# Editing a minibinder against clathrin heavy chain

A phenylalanine offers its aromatic ring from a helical patch of clathrin heavy chain, among methionines, leucines and scattered charged side chains. This patch is the target of a 66-residue helical minibinder.

Target sequence: SGNWEDLVKFLQTARKKARESYVETELIFALAKTNCLAELEEFIHGPNDAHIQQVDDRCYDEKMYEAKLLYNNVSTFGRLASTLVHLGEYQAAVDGARKANSTRTWKEVCFVCVDGKEFRPAQMCSLHIVVHADELEELINYYQDRGYFEELITMLEAALGLERAHMGMFTELAILYSKFKPQKMREHLE

Starting binder: MRRRRLRLRDLSDEIIEEVRESFYPADSPEEAKEAAERLIDRHPDDDDREAIFILLILVIILLAFA

Predicted complex (target, then binder):
Amino acid sequence: SGNWEDLVKFLQTARKKARESYVETELIFALAKTNCLAELEEFIHGPNDAHIQQVDDRCYDEKMYEAKLLYNNVSTFGRLASTLVHLGEYQAAVDGARKANSTRTWKEVCFVCVDGKEFRPAQMCSLHIVVHADELEELINYYQDRGYFEELITMLEAALGLERAHMGMFTELAILYSKFKPQKMREHLE
Amino acid sequence: MRRRRLRLRDLSDEIIEEVRESFYPADSPEEAKEAAERLIDRHPDDDDREAIFILLILVIILLAFA
């Protein structure tokens, strides 16, 4: 009914106030019911806290079944990527993360790669995370807390080439140059 | 020795966080400049003022080269 469209608006507003698993799970199905499939796909692939078990338990009609299948594909490849990265199969894990194409999966593979000093795969994952400004702080802290300052700078330099570069990327790189690369900073200021 | 003019490593985490809060929401170099000017006006320490200005200039340069 028309109530589904009102529910989408309500849930999107509620999501801005607080990221609750039940709110995000309900949004998946409200978007499916309103035939906003492109928006649903973006939501599922972006940062969200939707609860997988609640998605799995809920299949009332063909639209909800299609939404469940889309979410399950993301979850299935995400679990595969997680397994592979913990087994040390770093490139295969990145390939799995690409198929899942969800921020949760990119972060898990990225952080395990950083822990293992596998900085090329970590950078590949990081570039899919940095486009979300609200995820940038956690990603930067993960590198910094472990002392990987050069690797962080290299990753952010690569991020400047992305078509969706945002002010946070430039700000953080400027801060890092000022702390750790004074010669490179002087070159730019001259 | 050559780094004394650019010794931002001693800058407090609070100043850095204020720079982040001021610069992240900016949609353009002009908005970032305005945010930096407001931040500079609030800080009496000349070293903090210079650090904020240098960070702004670096951001603008990186935007130009990106």
């Amino acid at each position: 009914s028309g109530n589904w469209e009102d529910l989408v608006k309500f849930l999107q507003t509620a999501r801005k106030k607080a990221r609750e698993s039940y709110v995000e799970t309900e949004l998946i199905f409200a978007l499916a019911k309103t035939n906003c499939l492109a928006e649903l796909e973006e939501f599922i692939h972006g940062p969200n806290d939707a609860h997988i078990q609640q998605v799995d338990d809920r299949c009332y009609d063909e639209k909800m079944y299609e939404a469940k299948l889309l979410y399950n594909n993301v979850s299935t490849f995400g679990r595969l990527a997680s397994t592979l990265v913990h087994l040390g199969e770093y490139q295969a894990a990145v390939d799995g993360a690409r198929k899942a194409n969800s921020t949760r999966t990119w972060k898990e593979v990225c952080f395990v790669c950083v822990d293992g000093k596998e900085f090329r795969p970590a950078q590949m994952c990081s570039l899919h995370i940095v486009v979300h400004a609200d995820e940038l702080e956690e990603l930067i802290n993960y590198y910094q807390d472990r002392g990987y300052f050069e690797e962080l700078i290299t990753m952010l330099e690569a991020a400047l080439g992305l078509e969706r570069a945002h002010m946070g990327m430039f700000t953080e790189l400027a801060i890092l140059y000022s702390k750790f690369k004074p010669q490179k900073m002087r070159e730019h200021l001259e | 020795m050559r780094r004394r003019r650019l010794r931002l490593r001693d800058l407090s985490d609070e100043i850095i966080e204020e720079v982040r809060e001021s610069f992240y929401p900016a949609d353009s170099p002009e908005e970032a400049k305005e945010a930096a000017e407001r931040l500079i006006d609030r800080h009496p320490d000349d070293d903090d003022r210079e650090a904020i200005f240098i960070l702004l200039i670096l951001v603008i340069i990186l935007l130009a080269f990106a």

All structures and binding effects here, however plausible, are computed rather than measured. Each mutant is built on the running best, initially the starting binder, and compared with it. Residues numbered up to 66 are the binder's, and all higher numbers are the target's.

## Arg9Gln + Arg20Leu

Binder Arg9, in helix 1, grazes target Lys179, while Arg20, in helix 2, forms a salt bridge with Glu172. The edited binder is predicted to grip the target far less tightly.

It cannot be placed reliably on the target, so its contacts are unknown. Leucine cannot pair with a glutamate's charge, which is a plausible cause, though Gln9 may contribute.

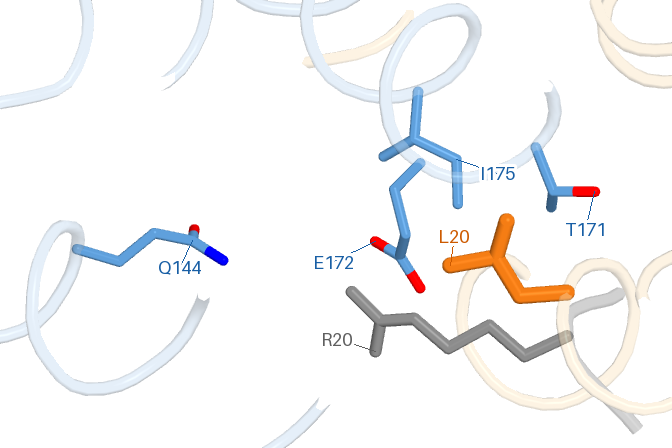
Arg20Leu, laid onto the earlier design's pose, with the old side chain gray, the new one orange, and target Gln144, Thr171, Glu172 and Ile175 blue. Only one of the repeated predictions is pictured each time, with dashes for its possible hydrogen bonds; only those that persist from model to model count as bonds in the text.

## Tyr24Asn + Ala26Val

Tyr24, in helix 2, lies against target Leu136, Gly168 and Thr171 and hydrogen-bonds to Glu172. Ala26, in a loop, meets Met167. This mutant is expected to bind much worse.

Again, no dependable binding arrangement emerges. Asparagine is probably too short to replace the ring and its distant hydroxyl, although the effect of valine cannot be separated out.

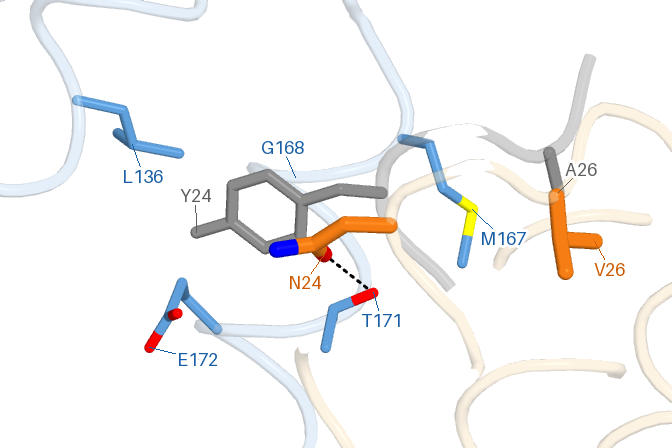
Tyr24Asn and Ala26Val beside target Leu136, Met167, Gly168, Thr171 and Glu172.

## Leu8Ala + Leu63Phe

Leu8, in helix 1, rests on target Ser178, and Leu63, in helix 4, on Met167 and Phe170. Modeling suggests that the binder gains affinity, and both edits enter the running best.

Ala8 only brushes Ser178, Phe63 sits against Phe170, and Ala26 loses its hold on Met167. Contact between the aromatic rings may explain the gain, but neither edit is tested alone.

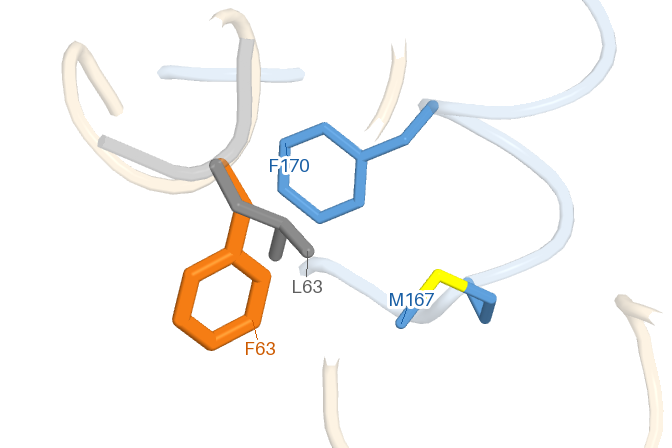
Leu63Phe with target Met167 and Phe170.

## Asp27Arg + Leu58Phe

Loop residue Asp27 has no lasting target contact, whereas Leu58, in helix 4, touches Ala174, Met185 and Leu189. The predicted change in binding is a decrease, so the edits are dropped.

Arg27 skims Met167. Phe58 trades Leu189 for Tyr177 and His188, and binder Leu55 comes off Ile175. The larger ring may disturb the neighboring fit even as it finds new partners.

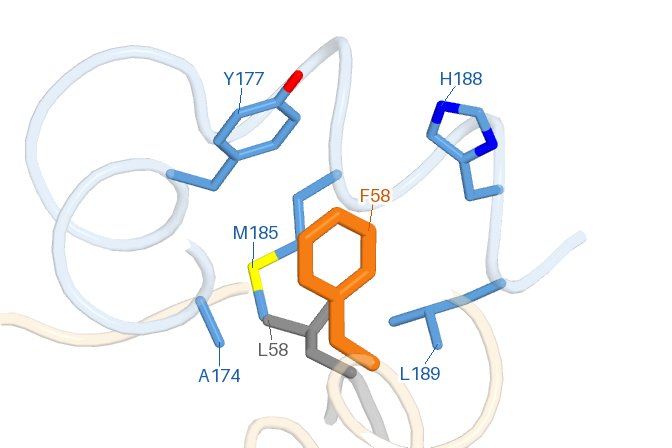
Leu58Phe among target Ala174, Tyr177, Met185, His188 and Leu189.

## Arg5Pro + Ile61Val

Arg5, in helix 1, has no regular partner on the target, and Ile61, in helix 4, leans on His188 and Leu189. This form is predicted to grip about as tightly, and the running best stands.

Pro5 also lacks a partner, while Val61 keeps His188 and lets go of Leu189. Position 61 seems to tolerate a slightly smaller hydrophobic side chain.

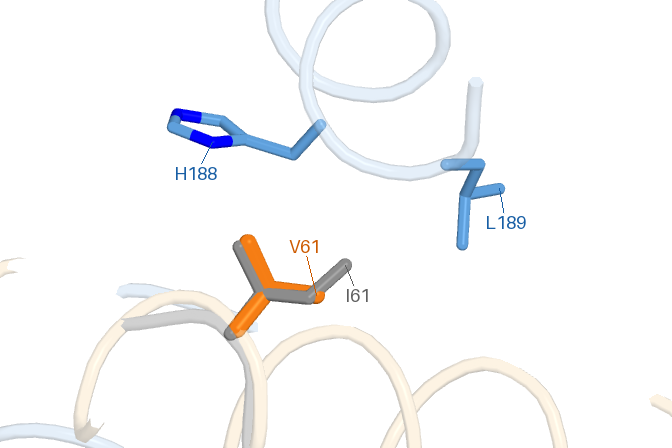
Ile61Val next to target His188 and Leu189.

## Phe23Met + Ile57Gln

Phe23, in helix 2, contacts target Thr171, and Ile57, in helix 4, contacts Leu189. The mutant is expected to bind better and becomes the running best.

Both new side chains touch the target only lightly. Elsewhere, binder Ile54 gains Met185, Leu58 exchanges Leu189 for Tyr177 and His188, and Ile61 leaves His188. The benefit may therefore be indirect, with helix 4 settling differently.

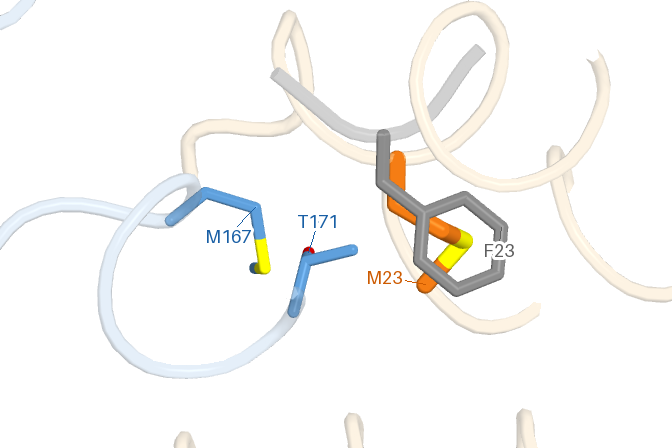
Phe23Met near target Met167 and Thr171.

## Tyr24Ile + Leu58Phe

Tyr24 retains its packing and its hydrogen bond to target Glu172, while Leu58 now nestles among Ala174, Tyr177, Met185 and His188. In the model, the binder loses affinity, and neither edit is kept.

Ile24 merely grazes Met167. Phe58 keeps leucine's partners, but binder Ile54, Val59 and Leu62 lose packing. Both the missing tyrosine and the extra bulk at 58 could be responsible.

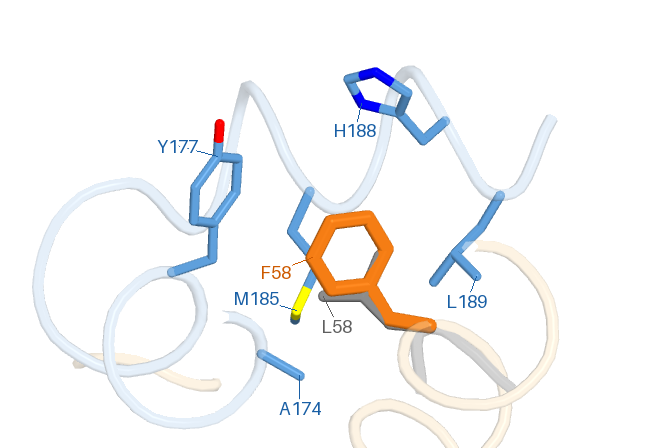
Leu58Phe with target Ala174, Tyr177, Met185, His188 and Leu189.

## Leu55Ser + Ala66Met

Leu55, in helix 4, covers target Ala174 and Ile175, and the terminal Ala66 meets Phe170. The computed effect is a large decrease in binding, so the pair is discarded.

Met66 still meets Phe170, but Ser55 makes no lasting contact. The binder shifts, drawing Val59 off Ala174 and Leu62 off Leu173 and Ala174. A small polar serine probably cannot seat the helix on this hydrophobic surface, though the longer Met66 might also move it.

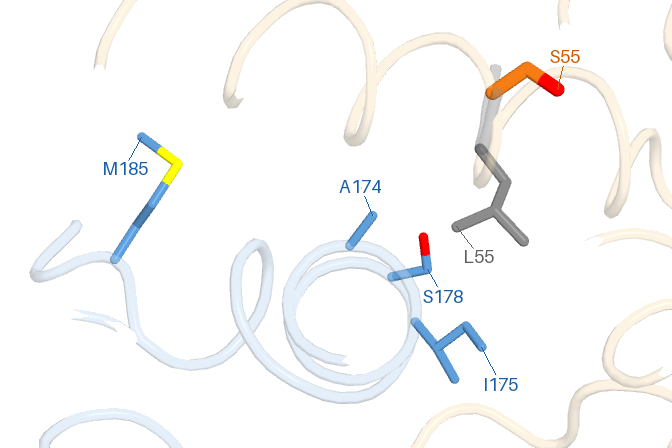
Leu55Ser facing target Ala174, Ile175, Ser178 and Met185.

## Met23Gly + Phe63Tyr

Met23 brushes target Met167 and Thr171, and Phe63 now lies against both Met167 and Phe170. The predicted grip is far weaker, leaving the running best unchanged.

Tyr63 keeps the same partners and Gly23 makes only glancing contacts, while Ile54 loses Met185 and Val59 loses Ala174. Flexible glycine may destabilize helix 2 right beside Tyr24, a cost that contacts alone would not reveal.

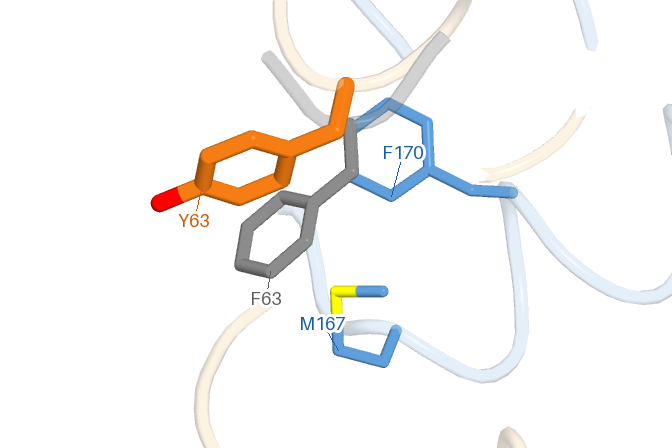
Phe63Tyr beside target Met167 and Phe170.

## Ala8Asn + Leu62Val

In the running best, Ala8 rests on target Ser178, and Leu62, in helix 4, reaches Phe170, Leu173, Ala174, Tyr177 and His188. This mutant is expected to bind much worse and is set aside.

Asn8 loses Ser178, and Val62 touches only Leu160 and Phe170. Shorter, branched near the backbone and less suited to helices, valine likely underfills the hollow that leucine occupies. Asn8 may add to the loss.

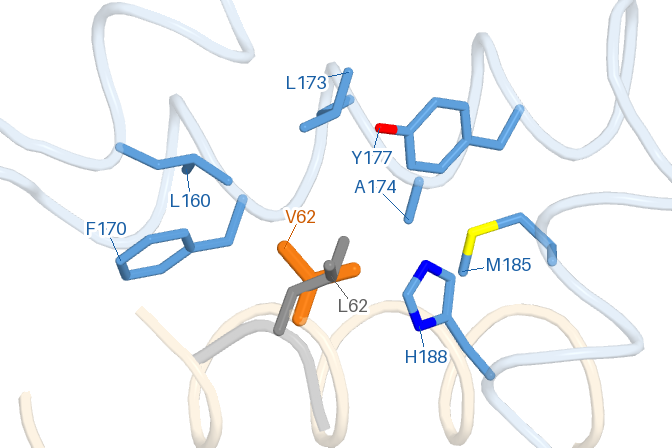
Leu62Val among target Leu160, Phe170, Leu173, Ala174, Tyr177 and His188.

## Gln57Trp + Val59Ser

Gln57 skims target Leu189, while Val59, also in helix 4, fits against Phe170, Thr171 and Ala174. Modeling suggests a loss of affinity, and the edits are not carried forward.

Despite its size, Trp57 still only skims Leu189, and Ser59 touches its neighbors faintly. Met23 and Ala26 gain Met167 as Ile54 loses Met185. Replacing valine's snug nonpolar contact with a hydroxyl is a likely cost.

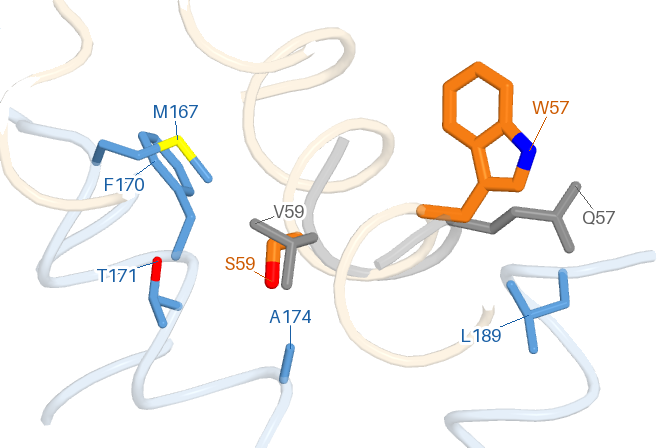
Val59Ser and Gln57Trp with target Met167, Phe170, Thr171, Ala174 and Leu189.

## Met23Tyr + Tyr24Phe

Met23 lightly contacts target Met167 and Thr171, and Tyr24 hydrogen-bonds to Glu172. The predicted change in binding is a steep decrease, so the running best stays.

Tyr23 settles on Thr171, and several helix 4 contacts rearrange. Phe24 preserves the ring's packing but lacks the hydrogen bond. This suggests that the hydroxyl matters, although the neighboring edit prevents a clean attribution.

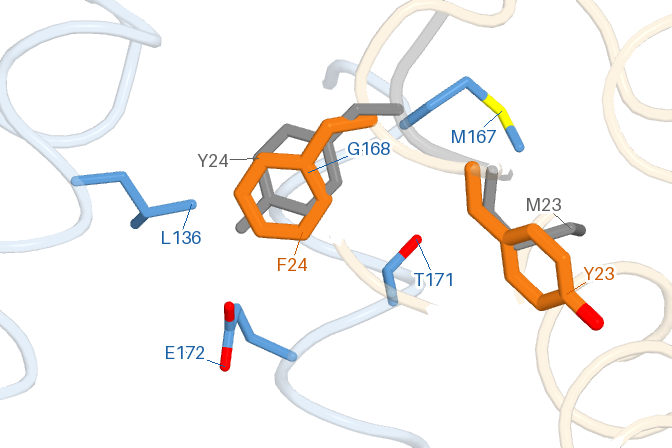
Tyr24Phe and Met23Tyr near target Leu136, Met167, Gly168, Thr171 and Glu172.

## Arg5Glu + Ile16Leu

Arg5 makes no lasting target contact, and Ile16, in helix 2, touches Ile175. This form is predicted to grip more tightly and becomes the running best.

Glu5 forms a salt bridge with target Arg186, Leu16 keeps Ile175, and Ile54 loses Met185. The gain could come from the bridge, from removing a positive charge near Arg186, or from leucine's greater preference for helices.

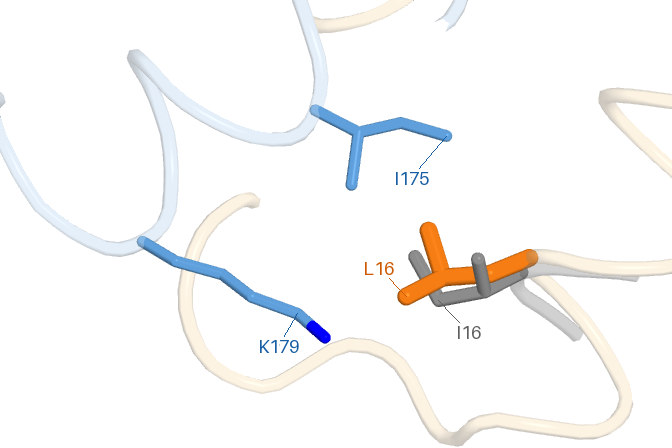
Ile16Leu beside target Ile175 and Lys179.

## Asp13Gln + Gln57Tyr

Asp13, in helix 2, grazes target Lys179, and Gln57 grazes Leu189. The mutant is expected to bind worse and is dropped.

Gln13 stays near Lys179, and Tyr57 makes fuller contact with Leu189, so the contacts do not explain the result. Losing aspartate's attraction to the lysine is one possibility.

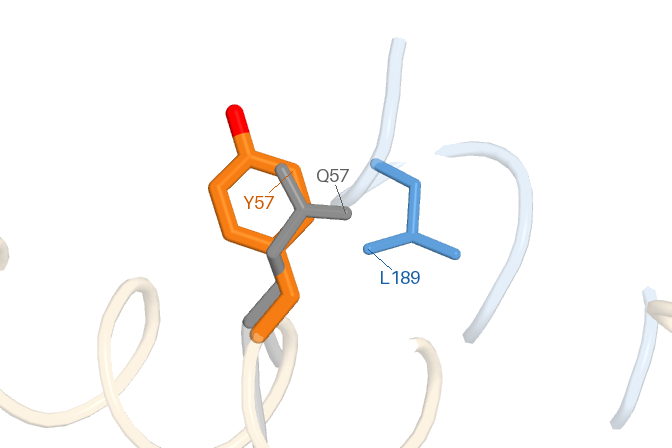
Gln57Tyr next to target Leu189.

## Glu5Gln + Ala26Tyr

Glu5 pairs with target Arg186, while Ala26 brushes Met167. In the model, the binder roughly retains its affinity, and the running best is unchanged.

Gln5 gives up the salt bridge and skims Met185, and Tyr26 only brushes Met167. Binder Pro29 gains Met167, while Val59 loses Thr171 and Leu62 loses Phe170. Either the bridge contributes little or other changes offset its loss.

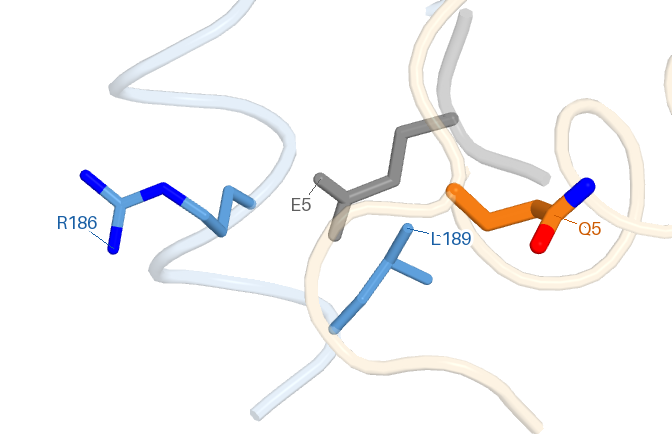
Glu5Gln with target Arg186 and Leu189.

## Glu5Asp + Ala32Arg

Glu5 lies along target Arg186 as well as pairing with its charge, and Ala32, in helix 3, just reaches Met167. The computed effect is a decrease in binding, so neither edit is kept.

Asp5 holds the salt bridge without the packing, and Arg32 presses against Met167. A bulky charged group may suit that nonpolar neighbor poorly, though the edits are not separated.

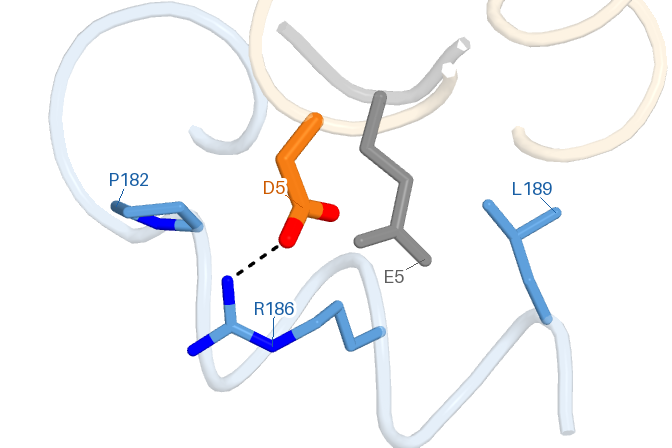
Glu5Asp near target Pro182, Arg186 and Leu189.

## Glu5Asp + Phe63Tyr

Glu5 bridges to target Arg186, and Phe63 rests on Met167 and Phe170. This form is predicted to grip about as tightly and does not replace the running best.

Here Asp5 has no lasting contact, again suggesting that the bridge is dispensable. Tyr63 keeps both partners. Tolerance of this pair points toward Gly23 and Arg32 as the likelier causes of the earlier losses involving these edits.

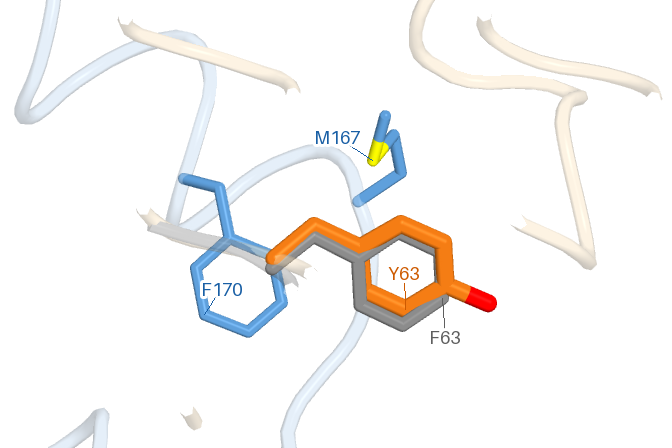
Phe63Tyr with target Met167 and Phe170.

## Arg5Glu + Leu8Ala + Ile16Leu + Phe23Met + Ile57Gln + Leu63Phe

The overall best design carries these six edits. It is predicted to bind far better than the starting binder, and its interface is modeled with confidence.

Final binder: MRRRELRARDLSDEILEEVRESMYPADSPEEAKEAAERLIDRHPDDDDREAIFILLQLVIILFAFA

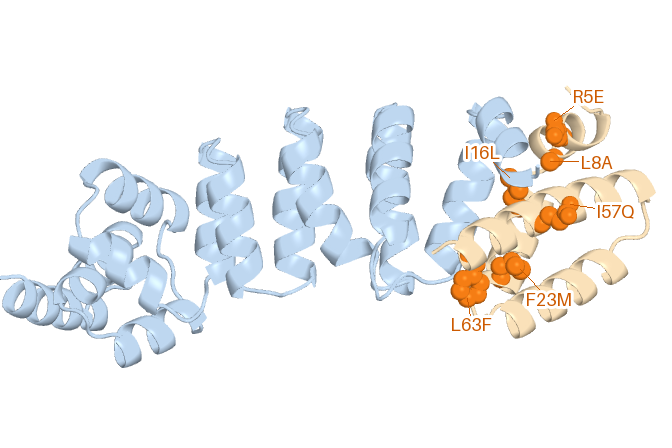
The whole final complex, with the target pale blue, the binder pale orange, and side chains that differ from the start as orange spheres.

## What this target wants from a binder

The predictions favor a closely fitted hydrophobic face on helix 4. Binder Leu55 covers target Ala174 and Ile175, Leu58 sits by Tyr177 and Met185, Val59 meets Phe170 and Thr171, and Leu62 spans the space between Phe170 and His188. An aromatic ring at 63 appears to suit Met167 and Phe170.

On helix 2, they favor Arg20 and Tyr24, which offer target Glu172 a salt bridge and a hydrogen bond, along with leucine at 16 against Ile175 and methionine at 23. Positions 5 and 61 appear more forgiving.

Because the edits come in pairs, the warnings are inferences. The predictions disfavor serine at 55 or 59, valine at 62, aromatic bulk at 57 or 58, glycine at 23, arginine at 32, and replacements at 20 or 24 that give up the polar bonds to Glu172.